# Editing a nanobody against a metal-sensing repressor

The target is a metal-sensing transcriptional repressor from Loigolactobacillus, or possibly one domain of it. The site in question is a mostly helical surface that mixes charged, polar and nonpolar side chains.

Target sequence: MTNEQLLNRLKRAEGQLRGIQNMVLTQRTPQDVLIQLTAVRSTIDKTMRLILAANVQAALTKTELSPETQKQVATALALIEKIH

Starting nanobody (VHH): QVQLVESGGGLVQAGASLRLSCAASGSSLSAVNVDFGWYRQAPGKQRELVAAINWGFGSTNYADSVKGRFTISRDRAKNMVYLQMNSLKPEDTAVYYCNFEVVTPGYDEESWGQGTQVTVSS

Predicted complex (target, then binder):
Amino acid sequence: MTNEQLLNRLKRAEGQLRGIQNMVLTQRTPQDVLIQLTAVRSTIDKTMRLILAANVQAALTKTELSPETQKQVATALALIEKIH
Amino acid sequence: QVQLVESGGGLVQAGASLRLSCAASGSSLSAVNVDFGWYRQAPGKQRELVAAINWGFGSTNYADSVKGRFTISRDRAKNMVYLQMNSLKPEDTAVYYCNFEVVTPGYDEESWGQGTQVTVSS
Repeated sequence: MTNEQLLNRLKRAEGQLRGIQNMVLTQRTPQDVLIQLTAVRSTIDKTMRLILAANVQAALTKTELSPETQKQVATALALIEKIH
Repeated sequence: QVQLVESGGGLVQAGASLRLSCAASGSSLSAVNVDFGWYRQAPGKQRELVAAINWGFGSTNYADSVKGRFTISRDRAKNMVYLQMNSLKPEDTAVYYCNFEVVTPGYDEESWGQGTQVTVSS
């Protein structure tokens, strides 16, 4: 994941949090606030999985691996990014 | 799957306005935690977030460079997302992309439109 992709995900989370602040200020129901908080949590969780996958990939580029092993690792990282 | 089609781009002079439209279709639009965004990419630059809107609650976020000039909105009945761009500057010249994302426990989906060119001449 590039720094620009990470920043875009953080901006989405920031926008969601600002939306929640406005919902609280305008006295929206606790149920609506909780739904939006769940969305923020999922956005952060996805971001964390993408950071972890990128760190694993970076560590592996410092290691000489066979093309077969590199492909297996790339496949596993793609699955980890989609688990949620 | 959600499919996205942008329209409304064009060539305009600085100070003009444009309204971009994004038509969305697909079953994922009924999901609880749906966000739409407008991104732009100028030649030689990275794609950047311009504005985002939560589909359900209408909460919005903007890049600092467009605050006060651009407004994102949605029409849930027509499955449309809009970007009203006022006081356009040459620096706003880019391909504008509509983006859709759902990130929920057990389900994750992202879609991009084909893009629409906006060119602002000085």

Residues are numbered sequentially along each chain, not by an antibody scheme. All structures and binding outcomes here are computed, and none has been measured. Each mutant is made from the running best, initially the starting nanobody, and compared with it.

## E101A

This edit removes the negative charge of Glu101 in the binder's CDR3. The starting nanobody has no reliable placement on the target, so the glutamate has no known partners.

Provided E101A is present, the binder's hold on the target is predicted to loosen. The mutant's placement is also uncertain, so no contact explains the loss. Glu101 stays.

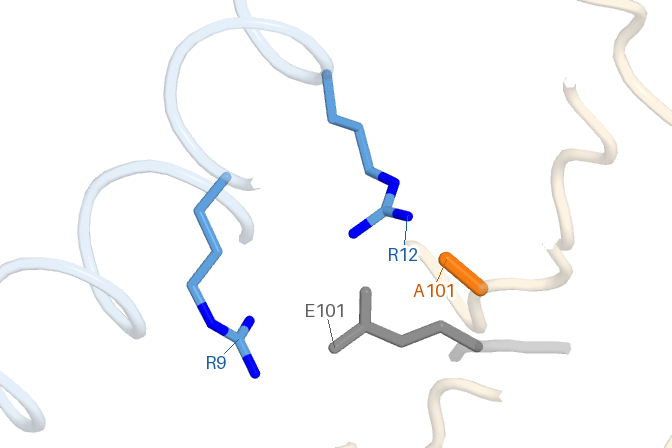
E101A beside target Arg9 and Arg12, with the old side chain gray, the new one orange and target residues blue, as in all the close-ups. Dashes in these pictures mark polar contacts in a single prediction; the description keeps to bonds found in a majority of the models.

## P105G

Pro105, a rigid CDR3 residue whose contacts are likewise unknown, becomes flexible glycine.

For the P105G mutant, we'd expect binding to be weaker than the running best's. Again no dependable pose emerges. The proline may help shape the loop, and it is retained.

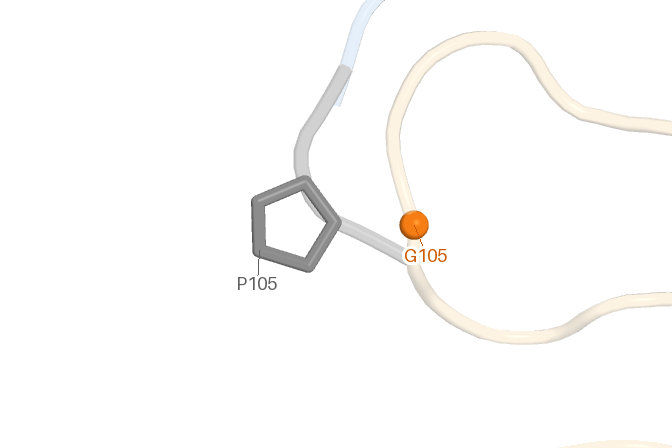
P105G, with the old binder laid onto the new pose and no target residue near enough to draw.

## V32P

In CDR1, Val32, which has no assignable contacts, becomes proline.

Carrying V32P, the binder forms a predicted interaction far stronger than that of the running best. A defined pose appears, with Pro32 resting against target Ile35. The ring offers a nonpolar surface and restricts the backbone, which may hold CDR1 in a shape that fits. This mutant becomes the running best.

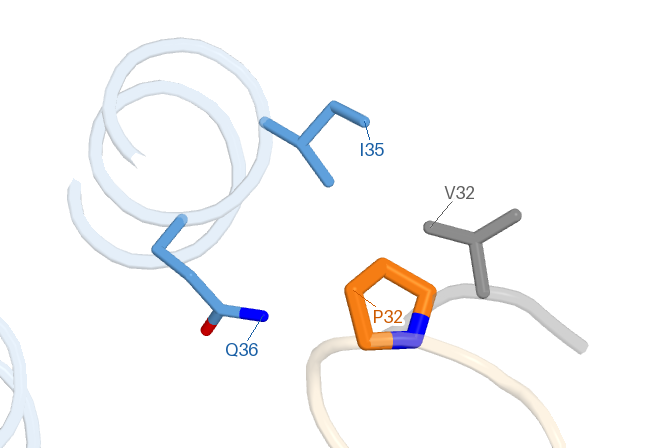
V32P with target Ile35 and Gln36.

## D35E/T104G

The binder's Asp35, in CDR1, lies against target Arg12 and forms a salt bridge with it. Thr104, in CDR3, makes a backbone hydrogen bond to target His84.

With D35E/T104G present, the modelled hold tightens. Glu35 keeps both contacts with Arg12, while Gly104 only grazes target Ser42. Farther along CDR3, Asp108 gains packing and a salt bridge with target Lys82. A longer acid or a freer loop could be responsible, but the effects cannot be separated. Both edits are carried forward.

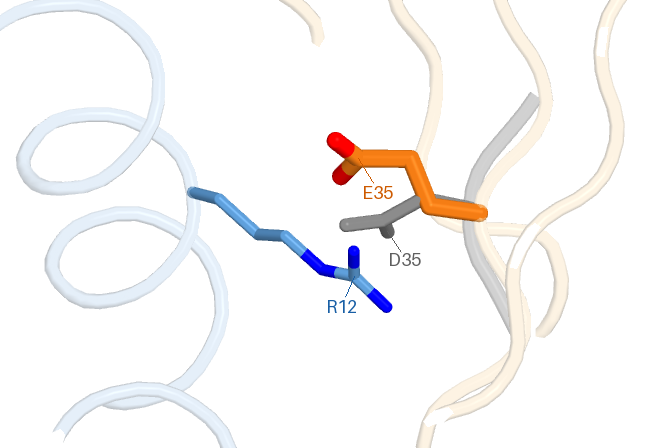
D35E with target Arg12.

## F57W/N61G

Both edits fall in CDR2. Phe57 lies across target Gln16, Gly19, Met23 and Gln36, and Asn61 rests against target Lys11.

For this mutant, we'd expect binding to be far weaker than the running best's. It can no longer be placed reliably. Tryptophan may be too bulky for the phenylalanine's niche, or the loss of the asparagine may unsettle the loop. Neither edit is kept.

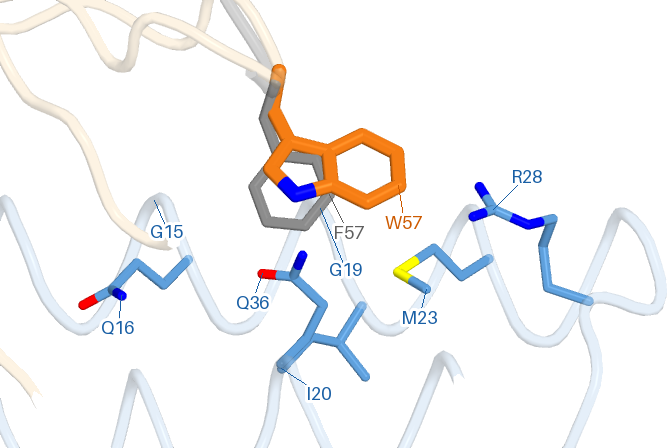
F57W, with the mutant laid onto the earlier design's pose, among target Gln16, Gly19, Met23, Gln36 and their neighbors.

## Y107V

Tyr107, in CDR3, has no consistent contact with the target. The edit trades its ring for a small branched side chain.

Carrying Y107V, the binder forms a predicted interaction that roughly matches that of the running best. Val107 hydrogen-bonds to target His84 through its backbone, which requires no particular side chain. The ring seems to contribute little, and the running best is unchanged.

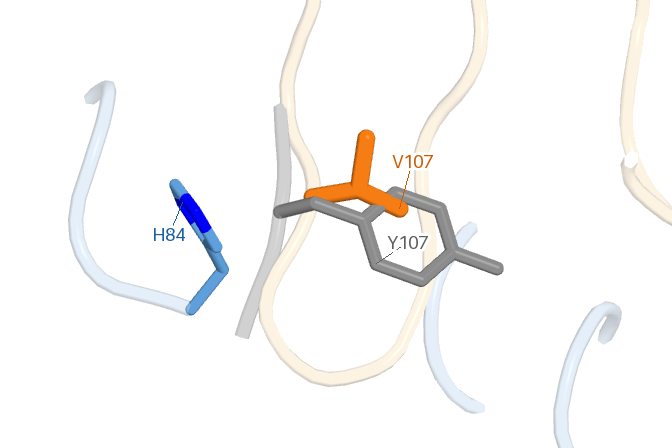
Y107V with target His84.

## P32F/G104K

The binder's Pro32 sits against target Ile35, and Gly104 brushes target Ser42. Both receive much larger side chains.

Provided P32F/G104K is present, the hold is predicted to loosen. Phe32 leaves Ile35 and only skims target Gln36 and Ala39. Lys104 makes a backbone hydrogen bond to target His84, but binder Asp108 loses its salt bridge with Lys82. Losing the proline's fit or adding positive charge near a basic surface could each be costly. Both edits are dropped.

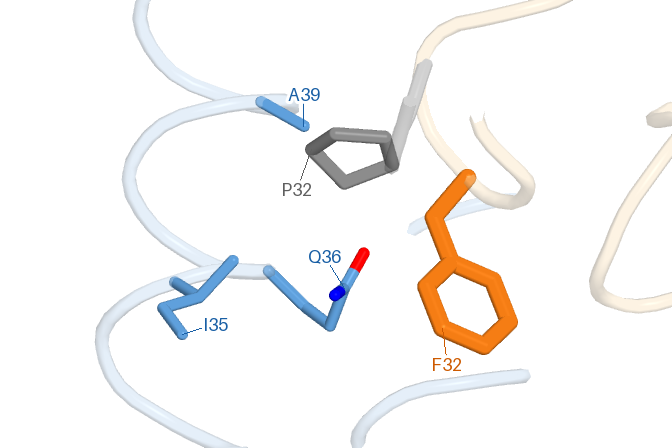
P32F with target Ile35, Gln36 and Ala39.

## F57S/G104Q

Serine replaces Phe57, the ring covering the target patch around Gly19 and Met23. Glutamine replaces Gly104, at the edge of target Ser42.

For F57S/G104Q, we'd expect far weaker binding than the running best's. Ser57 finds no lasting partner, and Gln104 bonds to target His84 through its backbone. Binder Ser59 and Asp108 also lose their packing with target Gly15 and Lys82, respectively. The uncovered patch is the likelier cause, although the glutamine may contribute. The mutant is set aside.

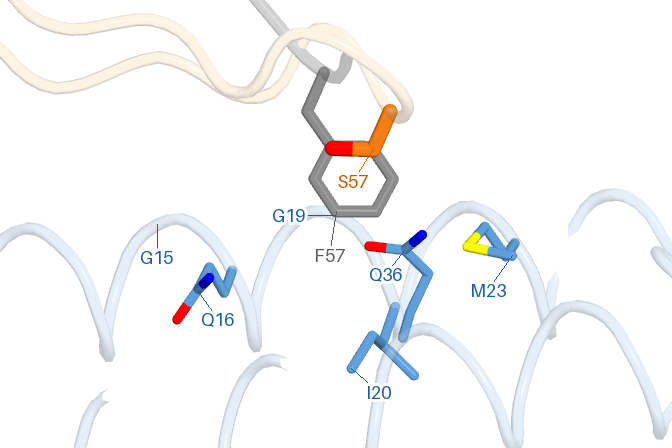
F57S with target Gln16, Gly19, Met23, Gln36 and their neighbors.

## P105Y

In the running best, the binder's Pro105 nestles against target Thr38. Here it becomes tyrosine.

Carrying P105Y, the binder forms a far weaker predicted interaction. Tyr105 leaves Thr38 and makes only glancing contact with target His84. Binder Glu101 loses its backbone hydrogen bond to Arg12, and Asp108 its salt bridge with Lys82. Since glycine also fared worse here, proline probably supplies a loop shape and compact fit that neither replacement reproduces. Pro105 stays.

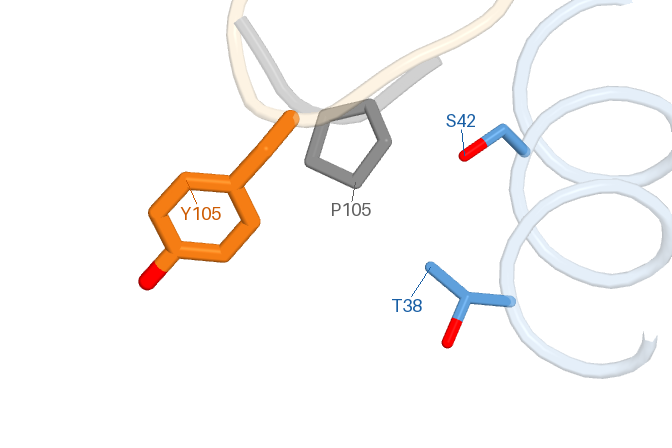
P105Y with target Thr38 and Ser42.

## P32T/F57I

Two β-branched residues replace the binder's Pro32, which touches target Ile35, and Phe57, which spans target Gln16, Gly19, Met23 and Gln36.

With P32T/F57I present, the computed hold loosens greatly, and the binder shifts on the target. Thr32 scarcely reaches Ile35. Ile57 now lies against target Asp32, Ile35 and Gln36, with a backbone hydrogen bond to Arg28.

Binder Glu35 gains a hydrogen bond to target Gln16, and framework Tyr39 and Leu49 meet target Arg12, but binder Asn33 loses its hydrogen bonds to both Arg12 and Gln16. The new contacts apparently fail to replace the old arrangement. Neither edit is kept.

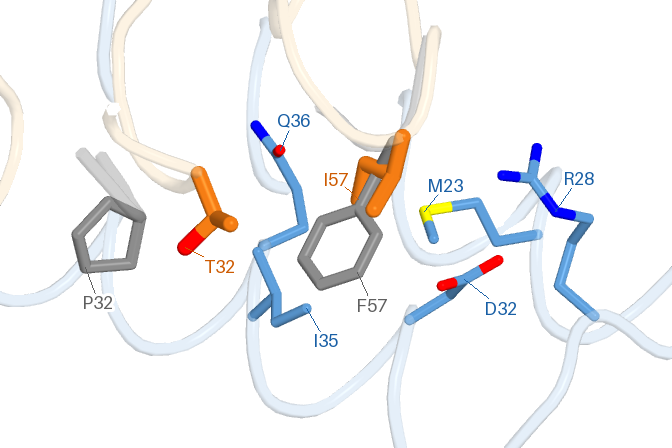
F57I and P32T with target Met23, Arg28, Asp32, Ile35 and Gln36, the old binder laid onto the new pose.

## G56F

Gly56, in CDR2, makes no regular contact with the target. The edit gives it an aromatic ring.

For the G56F mutant, we'd expect binding on par with the running best's. Phe56 leans on target Gln36, so there is room for it, but the contact may be too peripheral to matter alone. The running best stands.

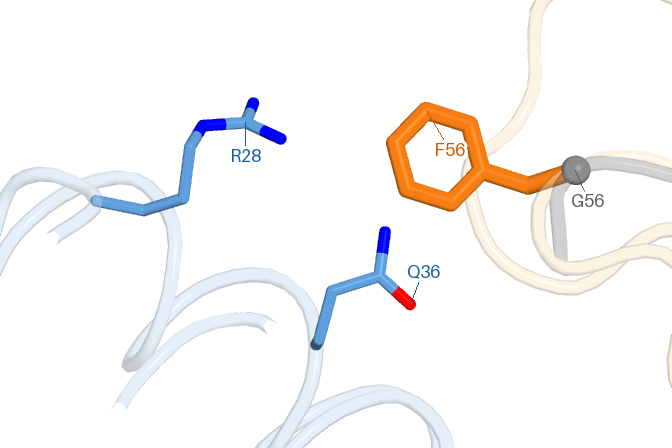
G56F with target Arg28 and Gln36.

## N61Y/D108N

The binder's Asn61 touches target Lys11. Asp108 lies against target Lys46 and Lys82 and forms salt bridges with both, as well as with Arg49.

Carrying N61Y/D108N, the binder forms a predicted interaction far weaker than that of the running best, and its pose becomes uncertain. Asparagine keeps aspartate's shape but lacks the charge that suits this basic cluster. That is a plausible cause, though the bulk of Tyr61 could also interfere. Both edits are discarded.

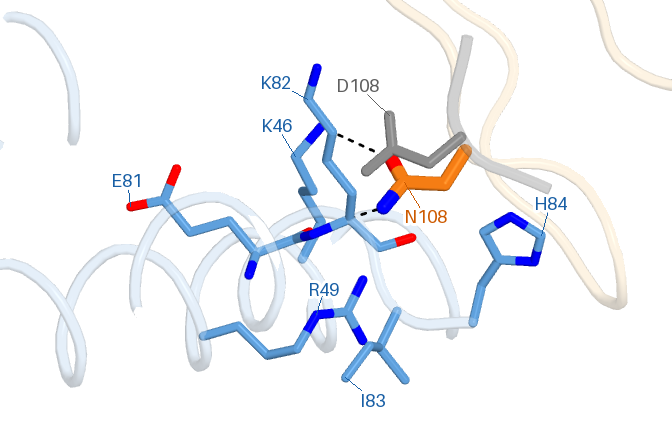
D108N with target Lys46, Arg49, Lys82 and neighboring residues.

## E35D/E101V

The binder's Glu35 pairs with target Arg12. Glu101 forms salt bridges with Arg9 and Arg12, plus a backbone hydrogen bond to Arg12.

Provided E35D/E101V is present, the hold is predicted to loosen sharply. No trustworthy pose remains. Aspartate at position 35 paired with Arg12 in an earlier design, and E101A was unfavorable alone, so suspicion falls mainly on the lost charge at 101. Both glutamates stay.

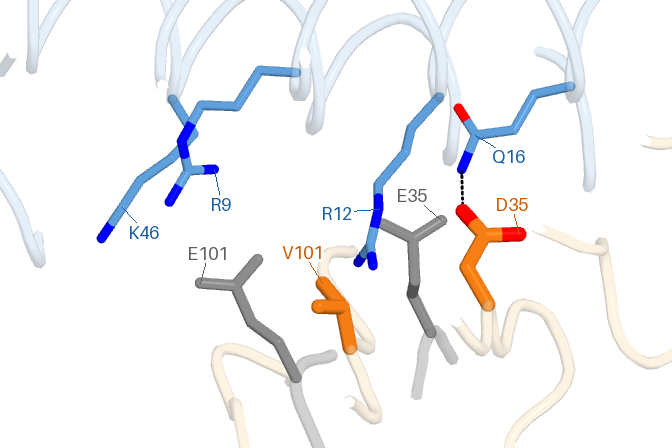
E101V and E35D with target Arg9, Arg12, Gln16 and Lys46.

## G104Y

The binder's Gly104, which just reaches target Ser42, becomes tyrosine.

For G104Y, we'd expect binding about equal to the running best's. Tyr104 lies along target Ile35, Thr38 and Ala39 and hydrogen-bonds to the backbone of Ile35. Meanwhile, binder Glu101 loses its backbone bond to Arg12, and Asp108 its salt bridge with Lys82. The gains and losses may cancel. Gly104 is retained.

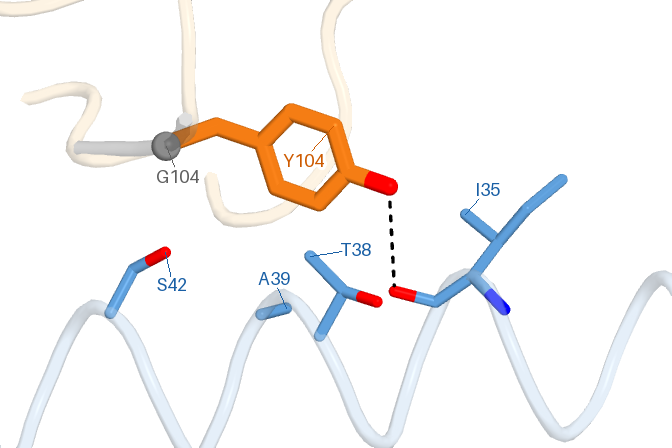
G104Y with target Ile35, Thr38, Ala39 and Ser42.

## N54H/G56F

In CDR2, Asn54 makes marginal contact with target Gln16, while Gly56 has no consistent partner.

Carrying N54H/G56F, the binder forms a predicted interaction stronger than that of the running best. His54 settles against Gln16 and Phe56 against target Gln36, although binder Glu101 gives up its backbone bond to Arg12. Because G56F alone made little difference, the gain points to histidine, whose flat polar ring may cover Gln16 better. Whether it needs Phe56 is untested. This mutant becomes the running best.

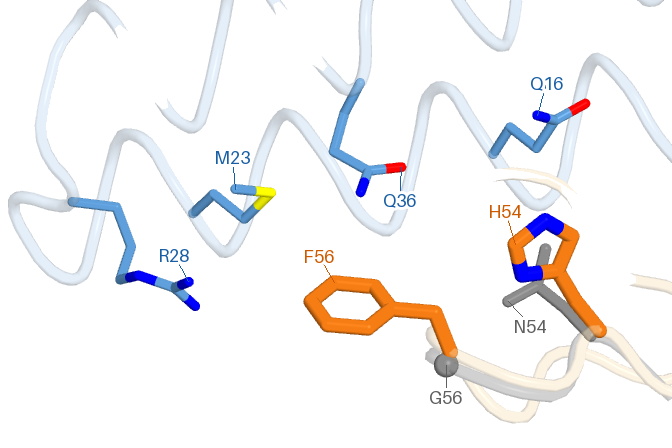
G56F and N54H with target Gln16, Met23, Arg28 and Gln36.

## F57N/S59R

The binder's Phe57 now contacts target Ile20 as well as Gln16, Gly19, Met23 and Gln36. Nearby, Ser59 sits against target Gly15.

With F57N/S59R present, the modelled hold loosens greatly. Asn57 only brushes Gly15, Gln16 and Gly19. Arg59 keeps the Gly15 contact but also presses against target Arg18, bringing two positive charges together. Lost packing and repulsion probably both contribute, and neither edit is kept.

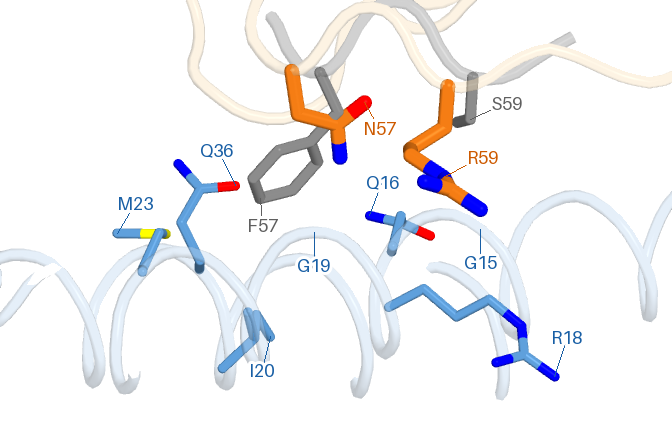
F57N and S59R with target Gly15, Arg18, Gly19, Met23 and their neighbors.

## What the target wants from a binder

The best design overall carries V32P/D35E/N54H/G56F/T104G. It has a confidently modelled interface and is predicted to bind far more strongly than the starting nanobody.

Final sequence: QVQLVESGGGLVQAGASLRLSCAASGSSLSAPNVEFGWYRQAPGKQRELVAAIHWFFGSTNYADSVKGRFTISRDRAKNMVYLQMNSLKPEDTAVYYCNFEVVGPGYDEESWGQGTQVTVSS

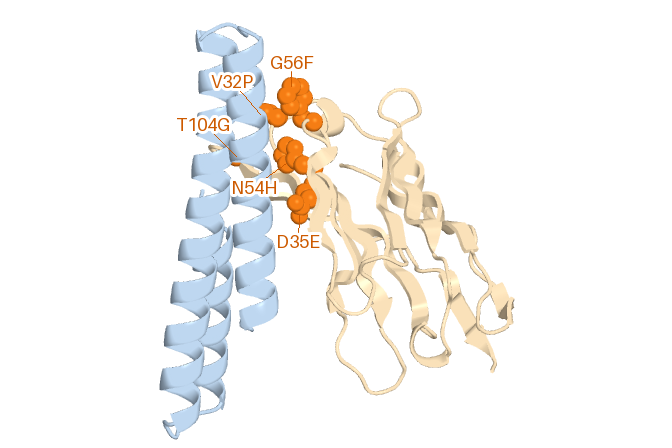
The final complex, with the target pale blue, the binder pale orange and side chains that differ from the start as orange spheres.

The predictions favor acidic binder residues facing two basic regions: Glu35 and Glu101 at target Arg12, with Glu101 also reaching Arg9, and Asp108 at Lys46, Arg49 and Lys82. They favor compact, rigid prolines at binder positions 32 and 105, against target Ile35 and Thr38. The binder's Asn33, never edited, supplies hydrogen bonds to target Arg12, Gln16, Thr43 and the backbone of Ala39.

In CDR2, the preferred arrangement is Phe57 across target Gln16, Gly19, Ile20, Met23 and Gln36, flanked by His54 and Phe56. Every mutant lacking Phe57 fares far worse in the models, though each carries a second edit. Binder positions 56, 104 and 107 are more tolerant, but a new contact there brings no predicted gain by itself.

The predictions argue against neutralizing the binder's interface acids, replacing either proline or Phe57, and placing a positive charge beside target Arg18.